The target is a bacterial DUF4160 domain-containing protein.

Target sequence: MPFELKIPPPWRSQGWKVKVRDRERVEPPHVTILHKTTAWRLELRGGEFLDREPDPGRVPHQVIDWVRQNIEVFRSNWDRMYPENPLASRRPDCEDDESQEK

Starting nanobody, numbered sequentially along the chain: QVQLQESGGGLVQAGGSLRLSCAASRSIISSFEVNWYRQPPGMQRELVATITSTGHIYYADSVKGRFTISRDRARNTVYLQMNSLKPEDTGVYYCNAFKPNGVTGGGDEYWGQGTQVTVSS

Here is the predicted structure of the unmutated complex.
Amino acid sequence: MPFELKIPPPWRSQGWKVKVRDRERVEPPHVTILHKTTAWRLELRGGEFLDREPDPGRVPHQVIDWVRQNIEVFRSNWDRMYPENPLASRRPDCEDDESQEK
Amino acid sequence: QVQLQESGGGLVQAGGSLRLSCAASRSIISSFEVNWYRQPPGMQRELVATITSTGHIYYADSVKGRFTISRDRARNTVYLQMNSLKPEDTGVYYCNAFKPNGVTGGGDEYWGQGTQVTVSS
Repeated sequence: MPFELKIPPPWRSQGWKVKVRDRERVEPPHVTILHKTTAWRLELRGGEFLDREPDPGRVPHQVIDWVRQNIEVFRSNWDRMYPENPLASRRPDCEDDESQEK
Repeated sequence: QVQLQESGGGLVQAGGSLRLSCAASRSIISSFEVNWYRQPPGMQRELVATITSTGHIYYADSVKGRFTISRDRARNTVYLQMNSLKPEDTGVYYCNAFKPNGVTGGGDEYWGQGTQVTVSS
């Protein structure tokens, strides 16, 4: 079952949703920001975008900030939902993977 | 329409190195997540490494510290440098390009044909 944390107004009434989706595909640990037919993936180490498309600039910074402020909730639910792909198993030895291309 | 072609596989002794390449027929490498999967003999395909279009990198625990994924955007190619190879790294290695597109969780996905890696003891 997907996990959703309800984003507050006014973004909720404008159709913004934030979910940890249930998927069969193995993906980097992430939370999904949804609006209408568009989806963005934010990774759960620092809340950065995984994809250049769709354009991250389309997401209001307040939505991004709210996700980051609540990132521990999403991390916990990711690990519960994906026990074979938990956040900890996808990280290097104590050292975060630095962004090697930008 | 988009074709991915792996190369660089072969037979190597344990402790050796190989570099795999995944060349795309179009310049999608900069906007797609690129994954390396491998299929060991008689087993299911498993994810090995990922590089996202924004440059985030992820590895399976079994290959961390030994494998390095990288991207050359100008050549439209992704590489997998495999060091300190072990017999359990044997399998067919597949390049996969994926771009999520929408609320249904689907996306555009392309697979290469695979390249054989055999690590002898």

All structures and binding outcomes described here are computed predictions, and none comes from an assay.

The first variant carries T54W in CDR2 of the binder. The original threonine hydrogen-bonds to the backbone of target F49 and L50 and rests against the whole stretch from F49 to R52. Predicted affinity is far lower with tryptophan, and the starting design remains the running best. No reliable pose emerges. A small residue held this close to the target backbone probably cannot give way to an indole ring, which also lacks the threonine hydroxyl.

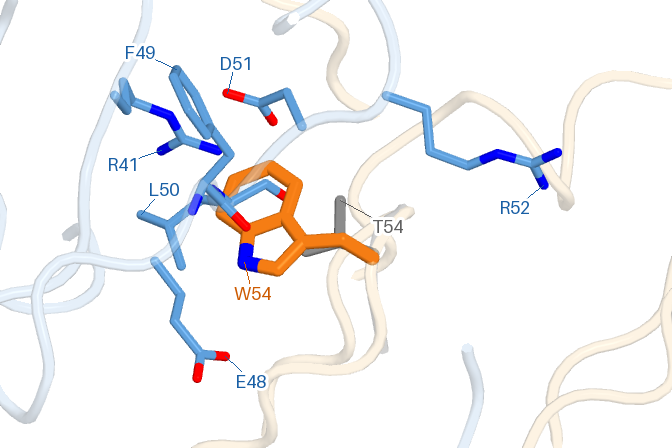
T54W overlaid on the earlier pose near target F49, L50, D51 and R52, with the old side chain gray, the new one orange and target residues blue. These views use one predicted model apiece and draw its polar contacts as dashes; the discussion ignores those that don't recur across predictions.

E33Y changes a CDR1 glutamate that forms salt bridges with target R25 and R41, while lying close to the like charge of target D51. The variant is far inferior by the score and cannot be placed on the target with confidence. Pairing with the arginines seems to be worth more than any relief from repulsion, although the bulk of tyrosine may also count against it.

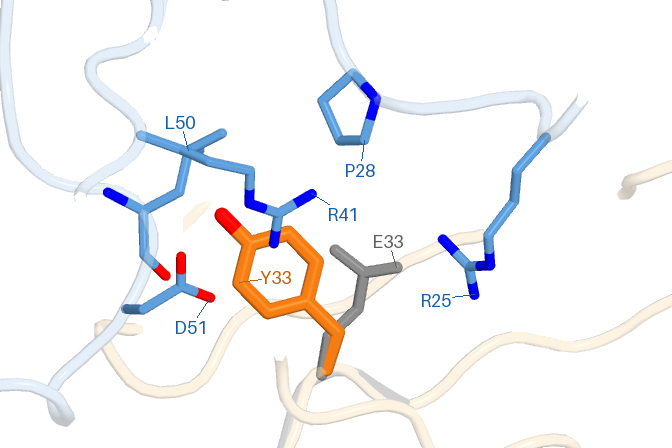
E33Y overlaid on the earlier pose, with target R25, R41 and D51.

In CDR3, F98G removes a phenyl ring that lies against target R25. Predicted affinity falls sharply, and the complex has no dependable structure. An aromatic face is a good partner for the flat guanidinium group of arginine. Glycine offers no such surface and may also loosen the loop.

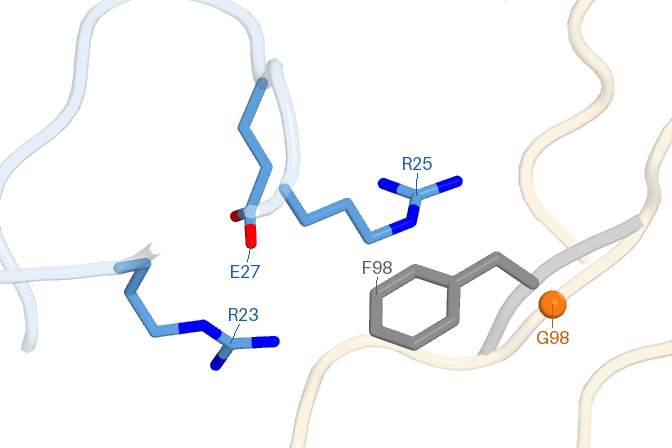
F98G overlaid on the earlier pose, with target R23, R25 and E27.

S30Y alters a CDR1 serine that only grazes target R52. This variant is inferior by the score. The binder adopts a different pose, in which the tyrosine finds no lasting partner. The extra surface thus buys nothing, but the contacts do not explain why the binder moves.

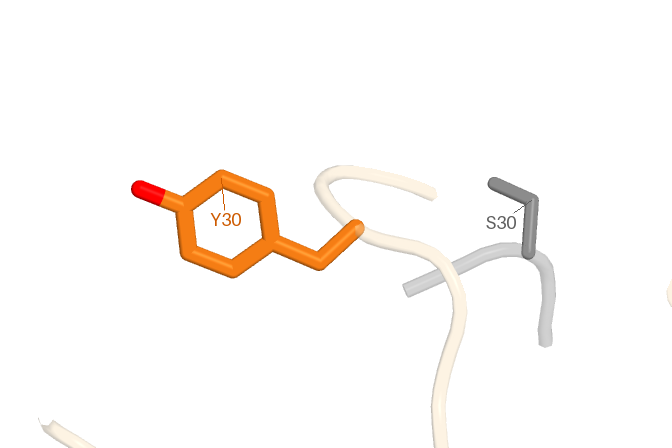
S30Y with the earlier binder superposed on the variant, and no target residue near enough to draw.

K99M acts on a CDR3 lysine that leans on target E53 and forms a salt bridge with it. The result is a much lower predicted affinity, with no trustworthy pose. Methionine preserves a long, flexible side chain but has no charge, which suggests that the ion pair is the valuable part of this contact.

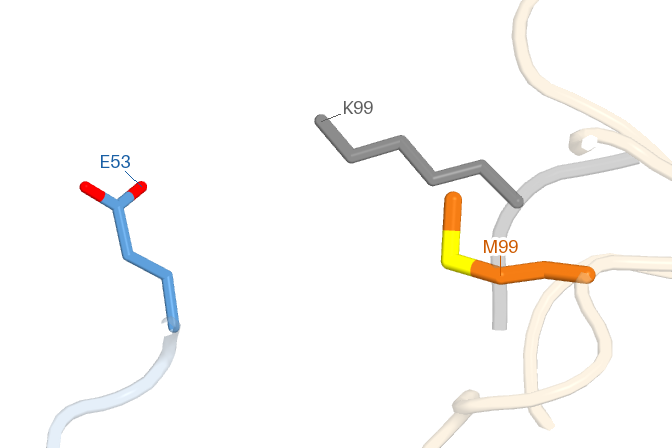
K99M beside target E53.

The next swap, G102Y, falls on a CDR3 glycine whose backbone hydrogen-bonds to target R21. By the score, the variant is greatly inferior, and its placement on the target is uncertain. The loop may have no room for a ring here, or it may need a backbone shape that glycine adopts more easily than other residues.

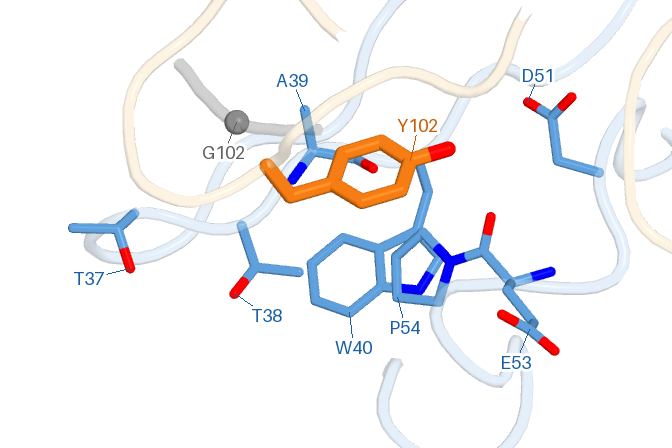
G102Y overlaid on the earlier pose, with target T37, T38, A39 and W40.

G102L puts an aliphatic side chain on the same glycine, the backbone partner of target R21. Predicted affinity is again far lower, and no convincing complex forms. Since leucine fares like tyrosine, the difficulty is unlikely to be specific to an aromatic ring.

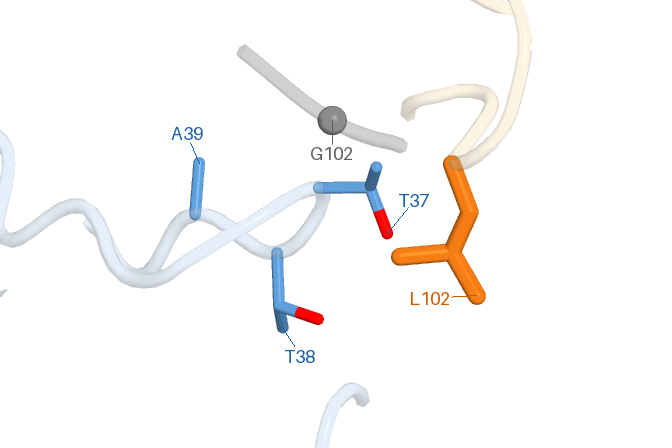
G102L overlaid on the earlier pose, with target T37, T38 and A39.

K99N replaces the lysine paired with target E53 by a shorter, neutral amide. The variant is inferior by a wide margin in the score and lacks a well-defined pose. Neither a hydrophobic nor a polar neutral residue has stood in for lysine, so the position probably needs a positive charge that can reach the glutamate.

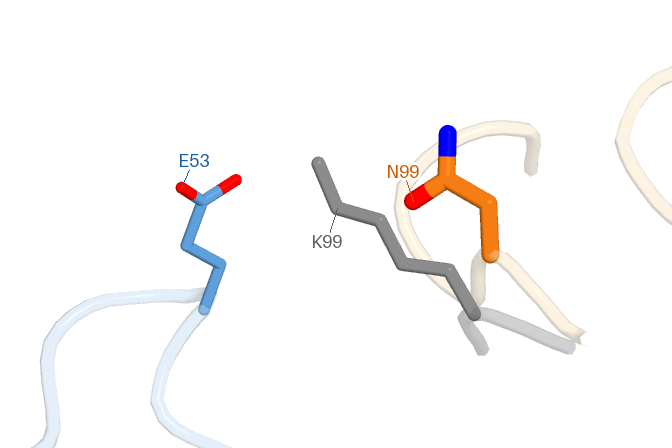
K99N overlaid on the earlier pose, with target E53.

S31N lengthens a CDR1 serine that makes only faint contact with target E53. Predicted affinity is higher, and this variant becomes the running best. Asparagine hydrogen-bonds to E53 and packs against it, while binder K99 gives up its own packing on that residue. The amide appears to reach a carboxylate that serine was too short to engage, providing a donor well suited to the acidic group.

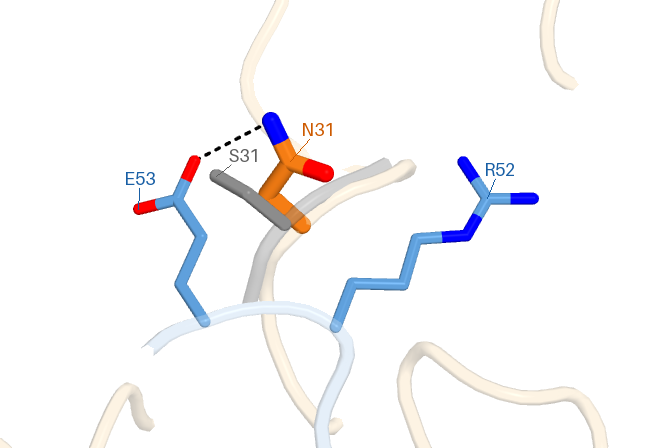
S31N beside target R52 and E53.

With N31 in place, G102A adds just a methyl group to the CDR3 glycine, which in this design brushes target T37 and A39. The variant is far inferior to the running best by the score, and no secure pose is found. Alanine, leucine and tyrosine have all been costly here, pointing to a need for glycine itself, whether for close approach or for backbone freedom.

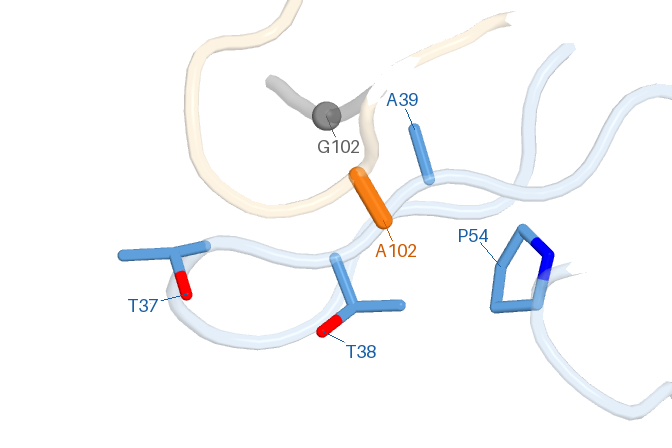
G102A overlaid on the earlier pose, with target T37, T38, A39 and P54.

Y58S shortens a CDR2 tyrosine that lies across target P28, P29, L50 and R90. Predicted affinity drops steeply, and the binding arrangement becomes uncertain. Proline rings and leucine make a largely nonpolar patch that suits an aromatic side chain. Serine retains a hydroxyl but presumably leaves this patch uncovered.

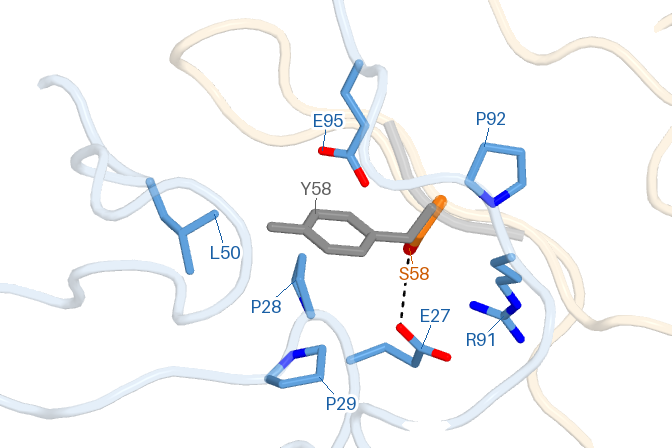
Y58S with target P28, P29 and L50.

Y58H offers a different ring to the same target residues, P28, P29, L50 and R90. This variant is much inferior by the score, again without a reliable pose. Imidazole is smaller and more polar than the tyrosine ring. Taken with the serine result, this suggests that the patch needs broad hydrophobic coverage, which not every ring supplies.

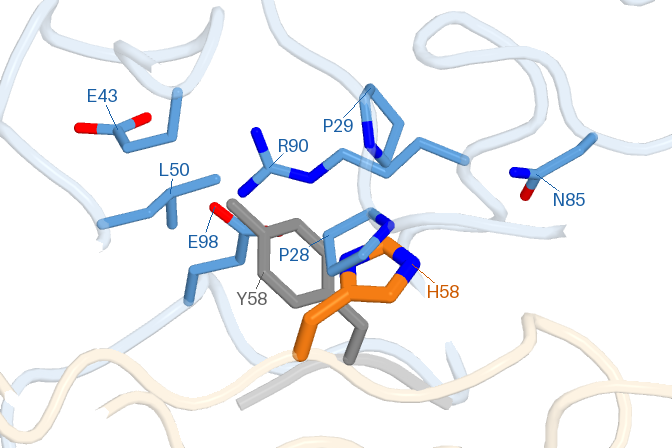
Y58H with target P28, P29, L50 and R90.

T52N changes a CDR2 threonine that packs against target L50 and hydrogen-bonds to its backbone. A far lower predicted affinity follows, and the binder has no well-supported position. Asparagine can make hydrogen bonds too, but it carries its polar atoms farther out and has no methyl group. It probably cannot reproduce both roles of threonine in the same space.

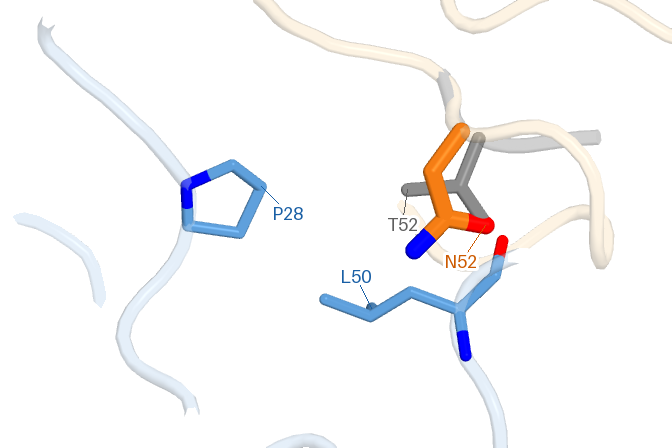
T52N overlaid on the earlier pose, with target P28 and L50.

Its neighbor in the binder is the site of S53F. This serine sits against target R52 and hydrogen-bonds with it, including to its backbone. The score makes the variant far inferior, and the predicted complex is unreliable. Although phenylalanine can stack on arginine, here it removes a hydroxyl and is likely to crowd the close approach of the two backbones.

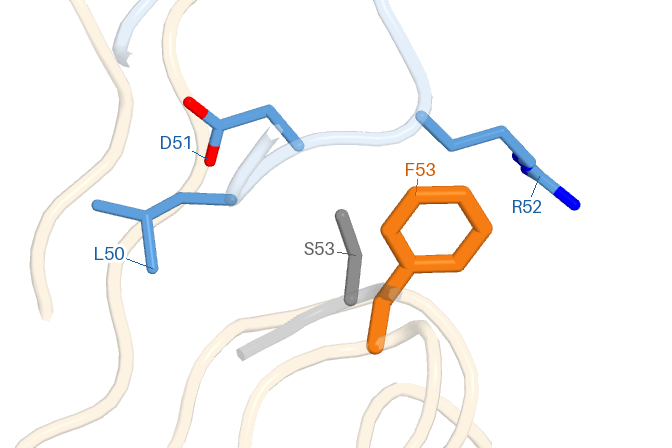
S53F with target L50, D51 and R52.

T50V exchanges a hydroxyl for a methyl group at the base of CDR2, where the threonine is in marginal contact with target P28 and R90. The variant is superior by the score and takes over as the running best, now carrying S31N/T50V. Valine packs against target L87, as do binder L47 and Y58, and binder S53 gains a backbone-to-backbone hydrogen bond with target L50. In exchange, binder I51 and G55 lose contacts with target E98, and binder I57 loses its packing on target D96. The likely benefit is a small hydrophobic cluster around L87, made possible by a side chain of nearly the same shape without the polar group.

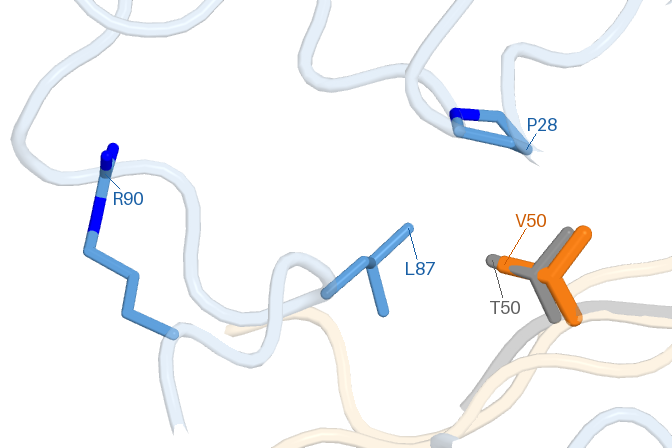
T50V with target P28, L87 and R90.

H56N swaps a CDR2 histidine that packs against target E43, E48 and L50 and hydrogen-bonds to E48. Predicted affinity is much lower than for the running best, and no pose can be assigned with confidence. Asparagine can mimic some of the hydrogen bonding of histidine, so the ring's reach and packing surface may be what is missed. Histidine could also take on a partial positive charge between the glutamates.

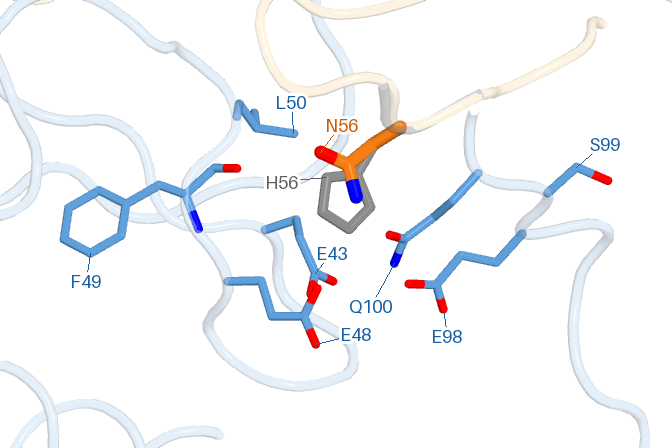
H56N overlaid on the earlier pose, with target E43, E48 and L50.

V103S affects a CDR3 valine that packs against target L34 and T37 and uses its backbone to hydrogen-bond with target R21 and T37. Predicted affinity is essentially unchanged, and the running best keeps its valine. Serine preserves the packing and backbone hydrogen bond with T37, but not the contacts with L34 and R21. Those appear dispensable, and the main-chain link to T37 may matter more than the hydrophobic side chain.

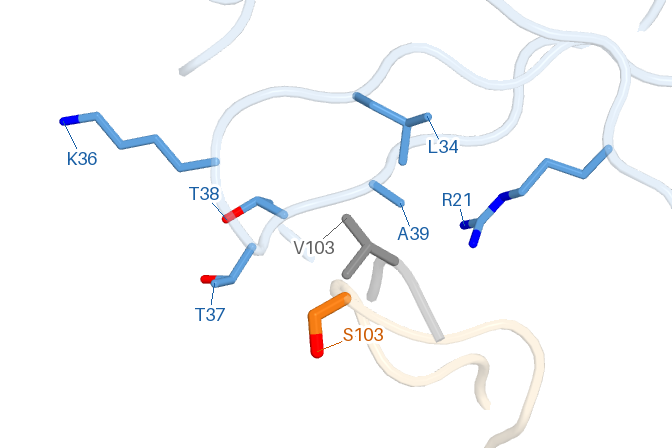
V103S with target R21, L34 and T37.

F98I returns to the CDR3 phenylalanine that rests on target R25, this time with a branched hydrophobic residue. The variant is far inferior by the score. The binder shifts to another pose, where isoleucine packs against target H61 instead. As neither glycine nor isoleucine substitutes for it, the flat aromatic face of phenylalanine is probably what suits the arginine.

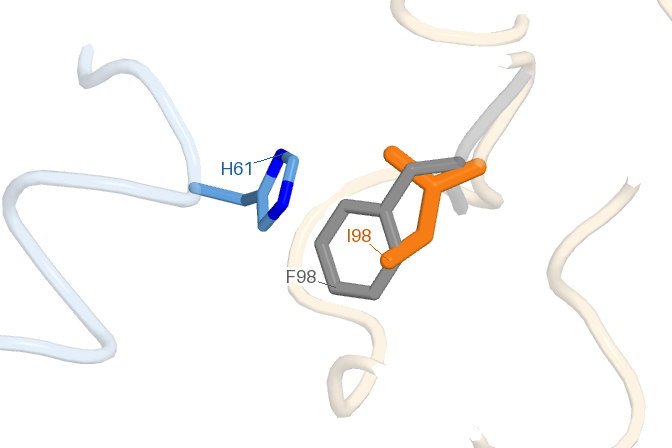
F98I with the earlier binder superposed on the variant, showing target H61.

N96Y replaces a CDR3 asparagine that hydrogen-bonds to target R25. Predicted affinity is far lower. The pose changes here too, with tyrosine packing against target H61 and hydrogen-bonding to it. The large ring may not fit among the binder residues gathered around R25, and the new contacts evidently do not make up for leaving the original arrangement.

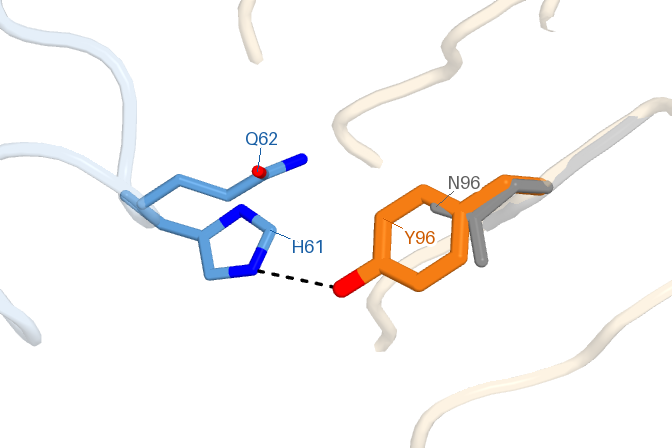
N96Y with the earlier binder superposed on the variant, showing target H61 and Q62.

The best design overall carries S31N/T50V. It is far superior to the starting nanobody by the score, and its interface is predicted with confidence.

Final sequence: QVQLQESGGGLVQAGGSLRLSCAASRSIISNFEVNWYRQPPGMQRELVAVITSTGHIYYADSVKGRFTISRDRARNTVYLQMNSLKPEDTGVYYCNAFKPNGVTGGGDEYWGQGTQVTVSS

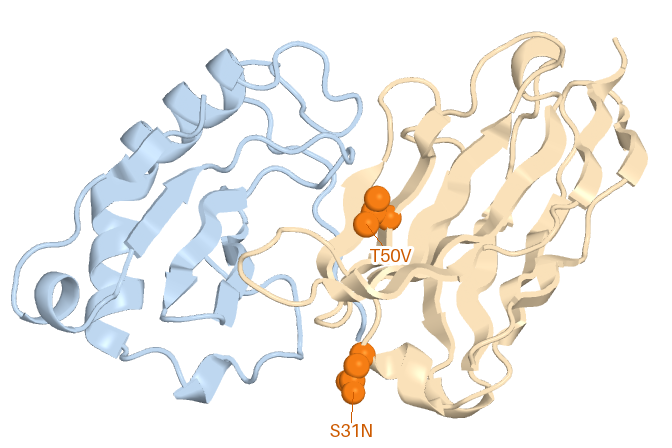
The final complex, with the target pale blue, the binder pale orange and the side chains changed from the start shown as orange spheres.

The predictions favor a binder that meets each part of this target with closely matched chemistry. Target R25 is served by an acid at binder position 33, which also pairs with target R41, a compact amide at 96 and an aromatic ring at 98. Binder E109 adds another salt bridge to R25, though it was not varied. Target E53 is best met by the positive charge of binder K99 together with the amide of N31.

Along target F49 to R52, the predictions favor small hydroxyl-bearing residues at binder positions 52, 53 and 54, which can approach the backbone and hydrogen-bond to it. Beside them, binder H56 suits target E43 and E48. The nonpolar surface of target P28, P29, L50 and L87 calls for a large ring at binder position 58, with valine at 50 joining binder L47 around target L87. In CDR3, glycine is preferred at 102, whereas 103 accepts either valine or serine.

The changes to avoid, on these predictions, are bulky residues at binder positions 30, 53, 54 and 96, any side chain at 102, loss of charge at 33 or 99, an amide in place of T52, and replacement of the rings at 56, 58 and 98 with smaller groups. The predicted gains come from modest swaps at positions that were only just in contact, giving a donor to a nearby carboxylate and a nonpolar group to a nearby leucine while leaving the central contacts in place.